# Side chains at the interface of a minibinder and NsrR

The target is the HTH-type transcriptional repressor NsrR from Actinomycetes.

Target sequence: MQLTRFTDLGLRIVMRLAVEGPNAQLHTDDLAAQLCVSYTHATKVVARLSEMGAIESTRGRHGGVRITQDGLGRRVGSLARKLERSGEVIDCEGDPPCPLRRNCRLREALRSAQDAFFTHLDQWTVAEIARPTMERK

Starting binder sequence: GKPHISKEEYAEFKREVFEELKKLPKKDRAKAFDAAFQELAEIGELSDEQDEELLELHERIMAAN

The predicted pose of the binder on its target:
């Protein structure tokens, strides 16, 4: 299973801001440069994260973004699931729809694996997984 | 509602951006891509799939020799 580039970017932005903490702010153009994406794409992802309440965007000439306390406390799997814009691993309801979509055991197995992927990530909050490895114990 | 980008405009954008921007020095490509993308986004709304394709295209342009 592979996350969309949008979700990957959203997770990286959240982690980058989580390392800075809720009292520090980064400019969106700096985030875009550091993550090797267009400013326009970074702005789209920032808007989505702000709508979710995970980050806060500051307007004006000193514009920037920072992680919120809600963002730090979010479960990683829940965050990833909300960012992910694709539905199922396999497209059984496509055009044309898969003729086996009813009672298809493969579809059920893949749905279960996808749910397990996000559930596994829910064992960490953003804050917990963002800690540098050098800060262990 | 909001007009979606036509398939023809989107396809032309991808061809033009890839061929023209990789001719630029690498240091100039990011600003040029963003300007072109802003112009495209003003014409119409992109689908999630188109947005993903442009993320990939941006990576390819920045990496091209």
């Amino acid at each position: 299973m592979q996350l969309t580039r949008f979700t990957d970017l959203g997770l990286r932005i959240v982690m980058r801001l989580a390392v800075e903490g809720p009292n520090a702010q980064l400019h969106t153009d700096d985030l875009a440069a550091q993550l090797c994406v267009s400013y326009t794409h970074a702005t789209k992802v920032v808007a989505r994260l702000s709508e979710m309440g995970a980050i806060e965007s500051t307007r004006g000439r000193h514009g920037g973004v920072r992680i919120t306390q809600d963002g730090l406390g979010r479960r990683v799997g829940s965050l990833a699931r909300k960012l992910e814009r694709s539905g199922e691993v396999i497209d059984c309801e496509g055009d044309p729809p898969c003729p086996l979509r009813r009672n298809c055991r493969l579809r059920e197995a893949l749905r279960s694996a996808q749910d397990a992927f996000f559930t596994h990530l829910d064992q960490w909050t953003v804050a917990e997984i963002a800690r540098p490895t050098m800060e262990r114990k | 509602g909001k007009p979606h980008i036509s398939k023809e405009e989107y396809a032309e954008f991808k061809r033009e951006v890839f061929e023209e921007l990789k001719k630029l020095p690498k240091k100039d490509r990011a600003k040029a891509f963003d300007a072109a993308f802003q112009e495209l986004a003003e014409i119409g709304e992109l689908s999630d799939e188109q947005d993903e394709e442009l993320l990939e295209l941006h990576e390819r342009i920045m990496a091209a020799n």

Every structure and every change in binding described here is a prediction, not a measurement.

## The surface around target His41 and Ser38

Trial 1 makes the mutation Leu55Met in helix 3 of the binder, and predicted binding is improved. Leucine rests against target Arg5 and His41. Methionine keeps both contacts and also reaches target Phe6 and Leu9, so its longer, flexible side chain probably fills this partly hydrophobic site better. The Met55 design becomes the current lead.

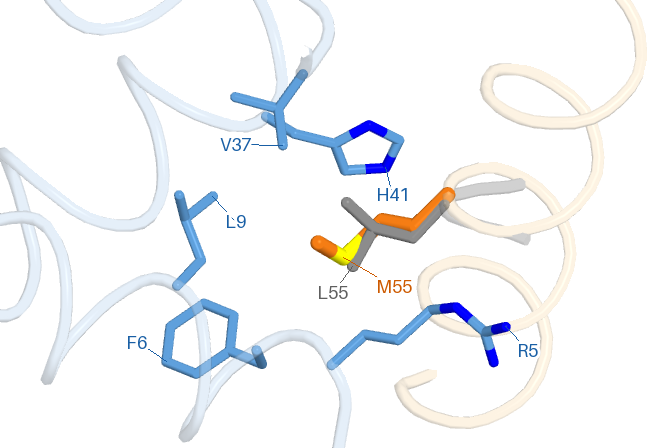
Leu55Met, with the old side chain in gray, the new one in orange, and target Arg5, Phe6, Leu9 and His41 in blue. The close-ups each come from a single predicted structure, whose polar contacts are dashed; the text follows the consensus of the predictions, so the two can differ.

Trial 2 introduces Asp34Trp in binder helix 2. Predicted binding is greatly reduced. The aspartate hydrogen-bonds to the backbone of target Tyr39 and Thr40, and to the Thr40 side chain. Tryptophan cannot accept those bonds and is much bulkier, which may be why the variant has no reliably modelled position on the target.

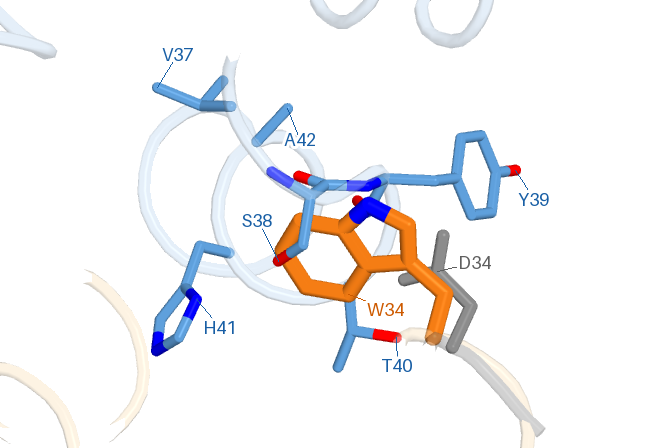
Asp34Trp, laid onto the earlier design's pose, beside target Ser38, Tyr39 and Thr40.

With His58Ile in helix 3, trial 3 shows reduced predicted binding. His58 lies against target Val37 and Ser38 and hydrogen-bonds to the Ser38 backbone. Isoleucine has no polar group to offer this loop. That is a plausible cause, although the variant's complex is too uncertain to show its contacts.

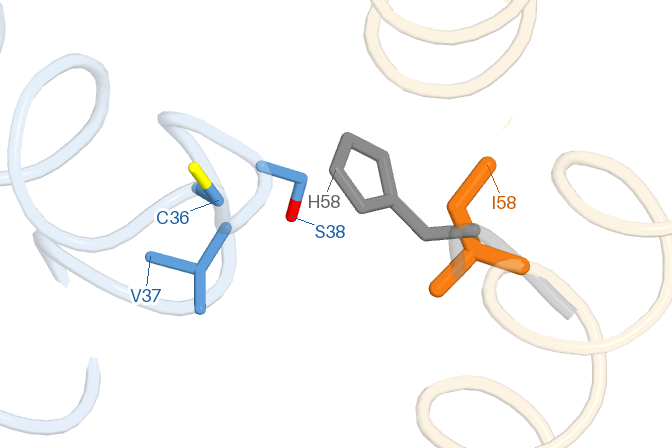
His58Ile near target Cys36, Val37 and Ser38.

Trial 4 tests Met55Glu, which sharply reduces predicted binding. A carboxylate replaces the side chain that touches target Arg5, Phe6, Leu9 and His41, and no dependable binding mode emerges. Despite the nearby arginine, burying a charge beside phenylalanine and leucine is likely to be costly. Leucine and methionine both avoid that cost.

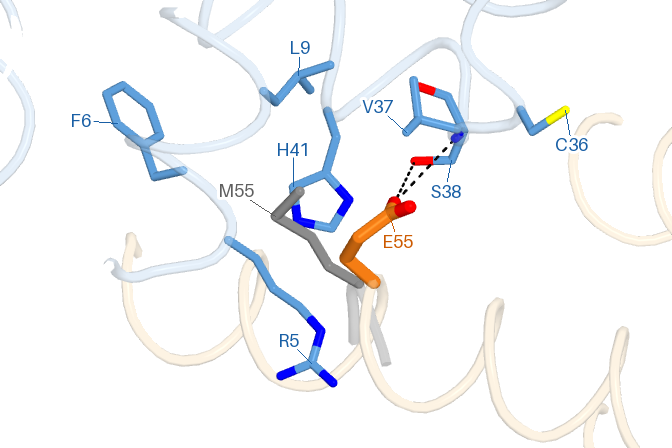
Met55Glu among target Arg5, Phe6, Leu9 and His41.

## Helix 3 and the target's basic residues

Trial 5 pairs Asp48Glu with Glu56Trp, both in helix 3, and predicted binding is reduced. Asp48 forms a salt bridge with target Arg85, whereas the longer glutamate only leans on that residue. Glu56 touches target Arg5, but tryptophan finds no lasting partner. Binder Met55 also loses its contact with target Leu9. Either mutation could be responsible, but note that keeping a charge does not guarantee keeping a salt bridge.

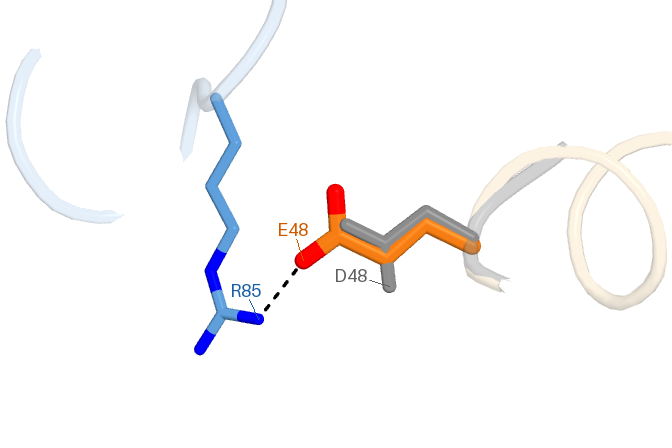
Asp48Glu beside target Arg85.

In trial 6, Asp51Tyr and Glu59Tyr together reduce predicted binding by a wide margin. Binder Asp51 makes a salt bridge with target Lys44 and a backbone hydrogen bond to target His41, while Glu59 pairs with target Arg5. The double mutant cannot be placed with confidence. Losing both charges is a likely cause, though the added bulk may also matter.

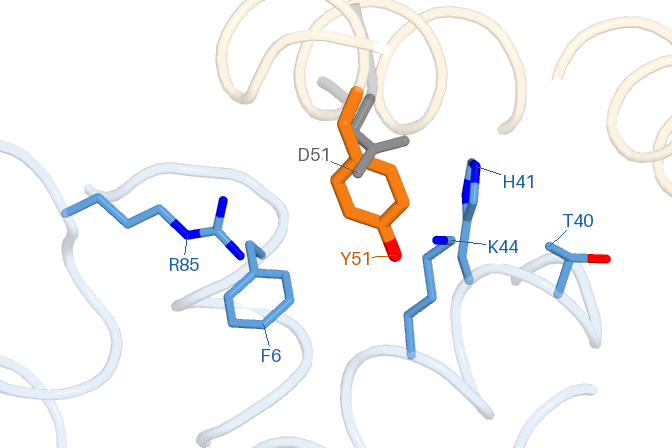
Asp51Tyr with target His41, Lys44 and Arg85.

Trial 7 combines Asp48Tyr and Glu52Trp. Predicted binding is strongly reduced. In the current lead, Glu52 sits against target Thr4 and Arg5 and hydrogen-bonds to the backbone of Arg5 and Phe6, while Asp48 pairs with target Arg85. Aromatic rings are poor substitutes for carboxylates in either role. The variant has no trustworthy bound structure, and the two effects cannot be separated.

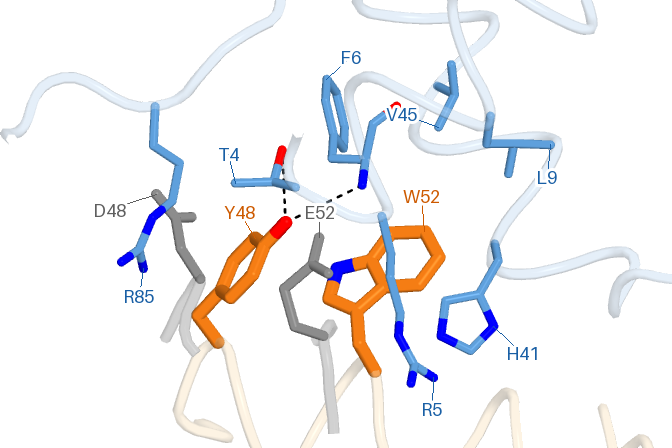
Glu52Trp and Asp48Tyr near target Thr4, Arg5, Phe6 and Arg85.

Trial 8 makes Gln38Leu in helix 2 and Glu52Asp in helix 3, and the result is reduced predicted binding. Binder residue 38 only grazes the target, at Tyr39 and Thr40 before the change and at Thr40 afterward. Asp52 still touches target Arg5 and bonds to its backbone, but loses the bond to Phe6 and the contact with Thr4. The shorter reach of aspartate seems the likelier cause, although it is not tested alone.

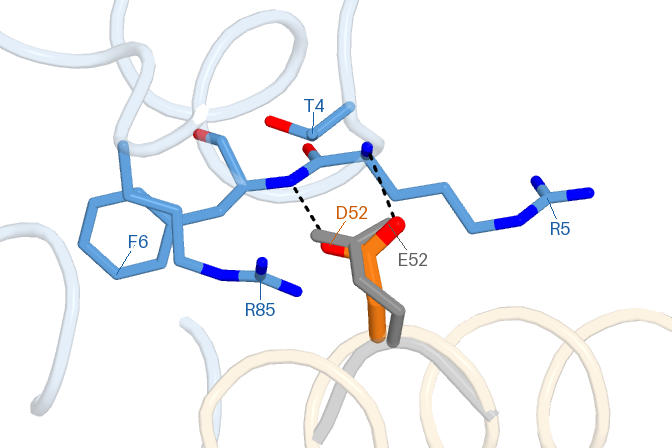
Glu52Asp beside target Thr4, Arg5, Phe6 and Arg85.

For Gln38Ser with Asp51Ala, in trial 9, predicted binding is greatly reduced. The model gives no firm placement for this variant. Binder Gln38 is at the fringe of the interface, whereas Asp51 pairs with target Lys44, so suspicion falls mainly on the lost acid. If so, bulk alone would not explain trial 6, since small alanine and large tyrosine both remove that charge.

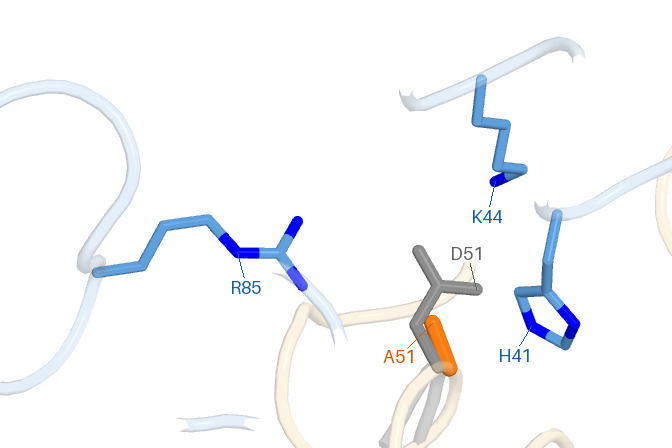
Asp51Ala, superimposed on the earlier design's pose, with target His41, Lys44 and Arg85.

Trial 10, Glu56Asp, leaves predicted binding essentially unchanged. Both acids touch target Arg5, and aspartate adds a salt bridge to it. The new bridge brings no clear benefit, perhaps because binder Glu59 already pairs with that arginine. The current lead keeps Glu56.

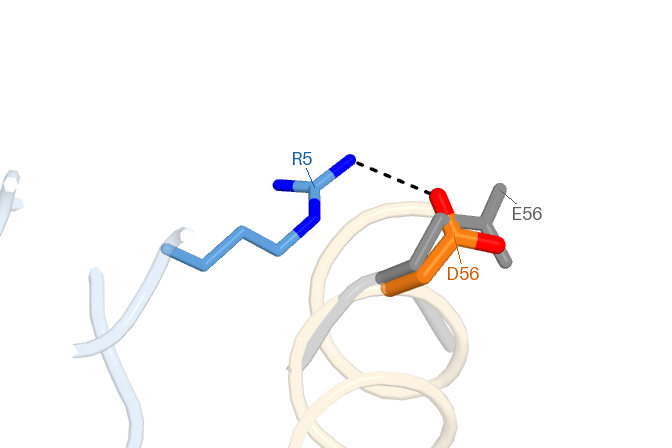
Glu56Asp next to target Arg5.

Trial 11 brings together Asp48Phe and Asp51Tyr, and predicted binding is steeply reduced. The two aspartates, about one helical turn apart, pair with target Arg85 and Lys44 respectively. With rings in their place, the binding mode is uncertain. The result again suggests that this end of helix 3 needs negative charge opposite the target's basic side chains.

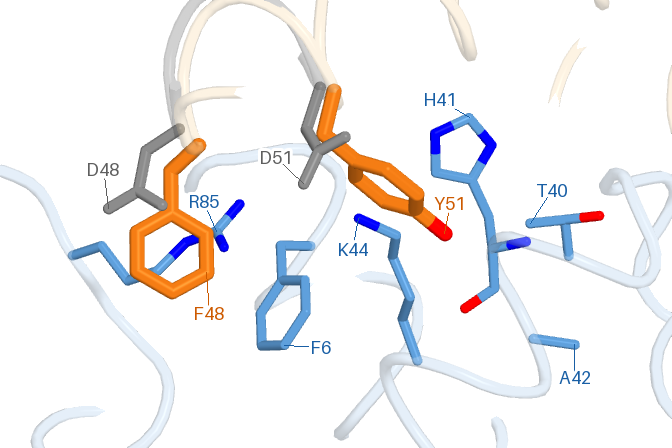
Asp51Tyr and Asp48Phe, laid onto the earlier design's pose, near target His41, Lys44 and Arg85.

Asp48Gln and His58Thr, in trial 12, give a large reduction in predicted binding. Neutral glutamine cannot keep the salt bridge to target Arg85, and threonine may be too short to reach target Val37 and Ser38 as histidine does. No reliable complex is available to check either idea. Polarity alone appears insufficient at one or both positions.

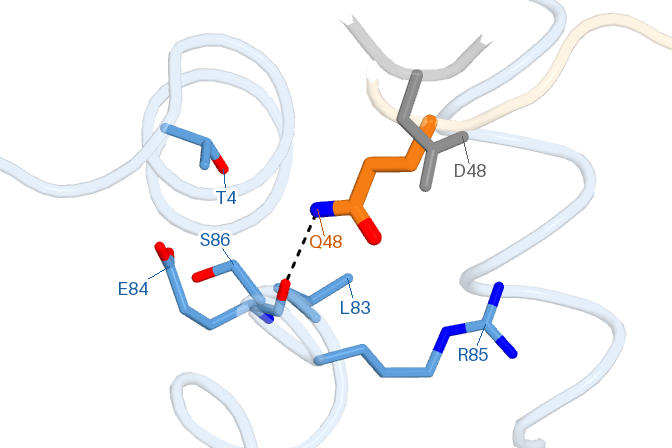
Asp48Gln beside target Glu84, Arg85 and Ser86.

Trial 13 joins Met55Glu to His58Tyr. Predicted binding is greatly reduced. The mutations replace the methionine beside target Phe6 and Leu9 and the histidine beside target Val37 and Ser38, and the binder's placement becomes doubtful. Because Met55Glu causes a large loss by itself, this trial says little about tyrosine at position 58.

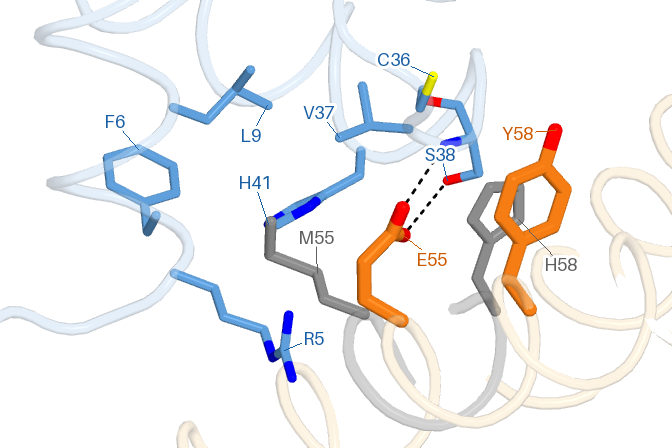
Met55Glu and His58Tyr with target Phe6, Leu9, Val37, Ser38 and His41.

## Helix 2 opposite target Ser38 to Lys44

Trial 14 makes Phe37Tyr and Ala41Glu in binder helix 2, and predicted binding is improved. Phe37 rests on target Thr40 and His41. Tyrosine preserves that packing, extends it to target Lys44 and adds a hydrogen bond to His41. Binder Ala41 has no stable contact, whereas glutamate forms a salt bridge with Lys44. Either mutation could account for the gain, and both are carried into the current lead.

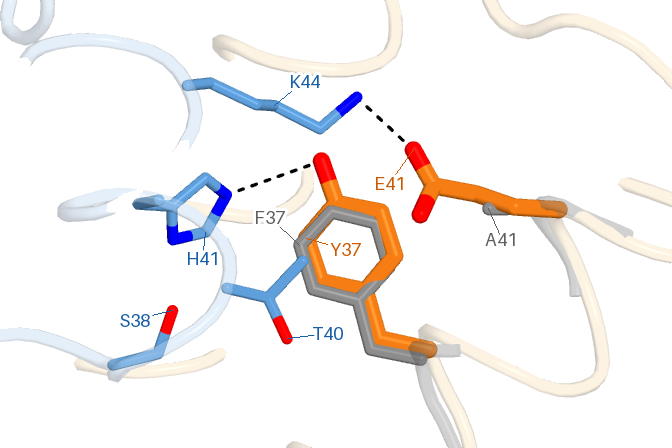
Phe37Tyr and Ala41Glu facing target Ser38, Thr40, His41 and Lys44.

In trial 15, Ala30Ser and Phe33Tyr, also in helix 2, improve predicted binding. Ala30 makes no lasting contact, and serine only brushes target Ser38. Tyr33 keeps the phenylalanine's contact with Ser38 and also reaches target His41, packing against it and forming a hydrogen bond. This makes the tyrosine the more plausible contributor, though neither mutation is tested alone.

Other contacts shift as well. Binder Glu52 gains a salt bridge with target Arg85, while Asp34 loses its bond to the target Tyr39 backbone, Tyr37 its bond to target His41, and Asp51 its bridge to target Lys44. The outcome presumably reflects the balance of these exchanges. Both mutations join the current lead.

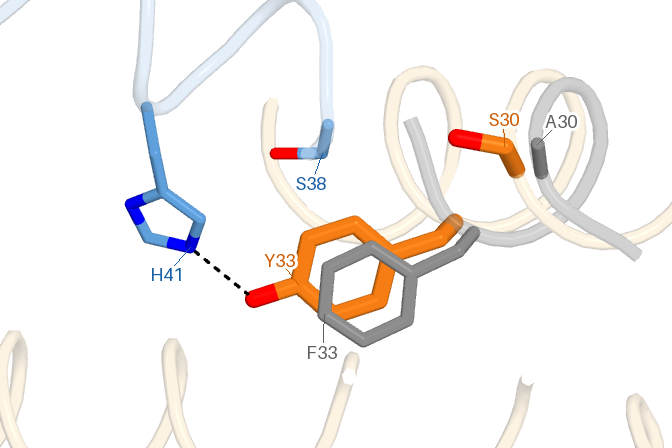
Phe33Tyr and Ala30Ser near target Ser38 and His41.

Trial 16 applies Glu41Ala to the binder, and predicted binding is about the same. The salt bridge from Glu41 to target Lys44 disappears, but binder Asp51 pairs with that lysine again and may compensate. Glu41 is therefore dispensable in this background, which points toward Phe37Tyr as the more useful mutation of trial 14. The current lead retains Glu41.

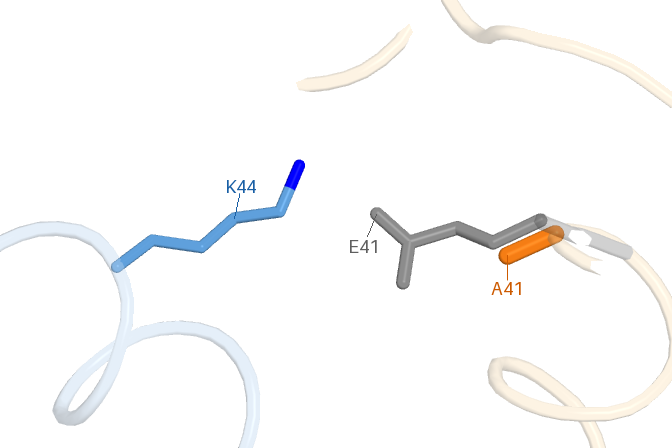
Glu41Ala opposite target Lys44.

Trial 17 combines Glu39Arg with Glu41Ala, with no appreciable change in predicted binding. Binder residue 39, in helix 2, has no persistent contact with the target as either glutamate or arginine. As in the previous trial, target Lys44 loses Glu41 as a partner and pairs with binder Asp51.

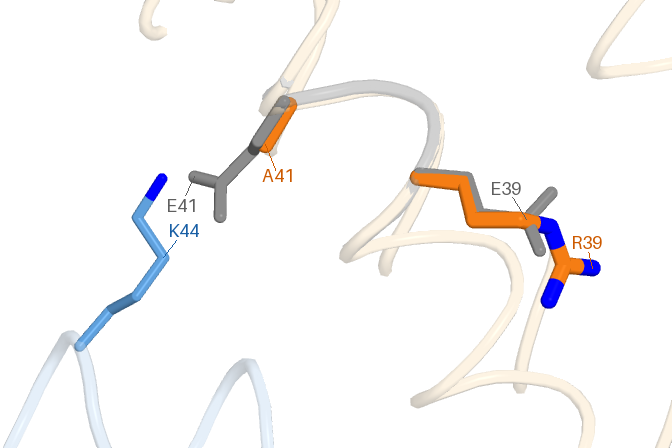
Glu41Ala and Glu39Arg with target Lys44.

Trial 18 tests Glu39Arg alone, and predicted binding is effectively unchanged. Neither side chain engages the target steadily, which probably explains why even a reversal of charge is tolerated. The current lead stays as it is.

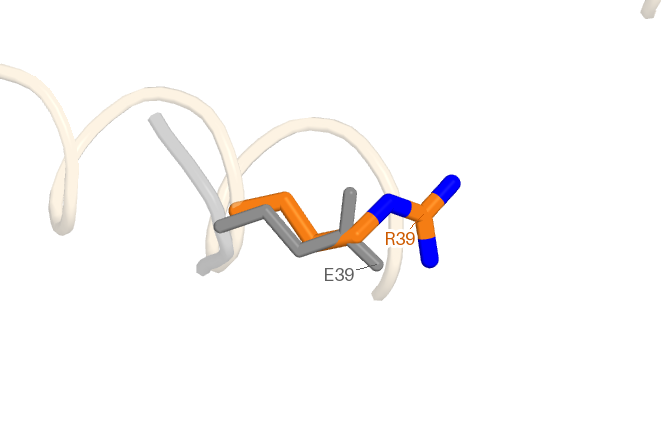
Glu39Arg, with no target residue close enough to be drawn.

## The interface as a whole

The best design is the one from trial 15, carrying Ala30Ser, Phe33Tyr, Phe37Tyr, Ala41Glu and Leu55Met. Its predicted binding is greatly improved over the start, and its interface is modelled with confidence.

Final binder sequence: GKPHISKEEYAEFKREVFEELKKLPKKDRSKAYDAAYQELEEIGELSDEQDEELMELHERIMAAN

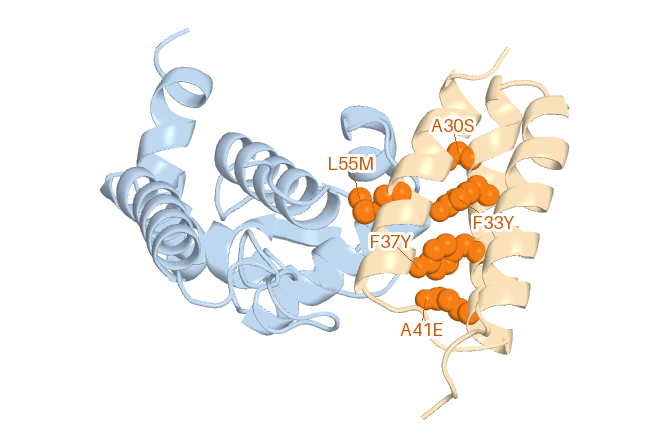
The whole final complex, with the target in pale blue, the binder in pale orange and the side chains that differ from the start as orange spheres.

The predictions favor a binder that surrounds target His41 with aromatic and nonpolar side chains. At binder position 55 they prefer methionine, which also reaches target Phe6 and Leu9, and strongly disfavor glutamate. Tyrosines at 33 and 37, each introduced alongside another mutation, cover target Ser38, Thr40, His41 and Lys44. Histidine at 58, against target Val37 and Ser38, fares better than any variant that replaces it.

Around this center, the predictions favor acids of suitable length. Binder Asp34 hydrogen-bonds to target Thr40, and Glu52 reaches the backbone of target Arg5 and Phe6. In the final design, Asp48, Asp51 and Glu52 pair with target Arg85, and Glu59 with target Arg5, although the evidence for these four positions comes from double mutations. There is more freedom at binder positions 39, 41 and 56, where arginine, alanine and aspartate respectively make little difference.

The changes to avoid, according to these predictions, are a negative charge at position 55, the loss of His58, and bulky or neutral replacements for the acids that hold the target's backbone and basic side chains.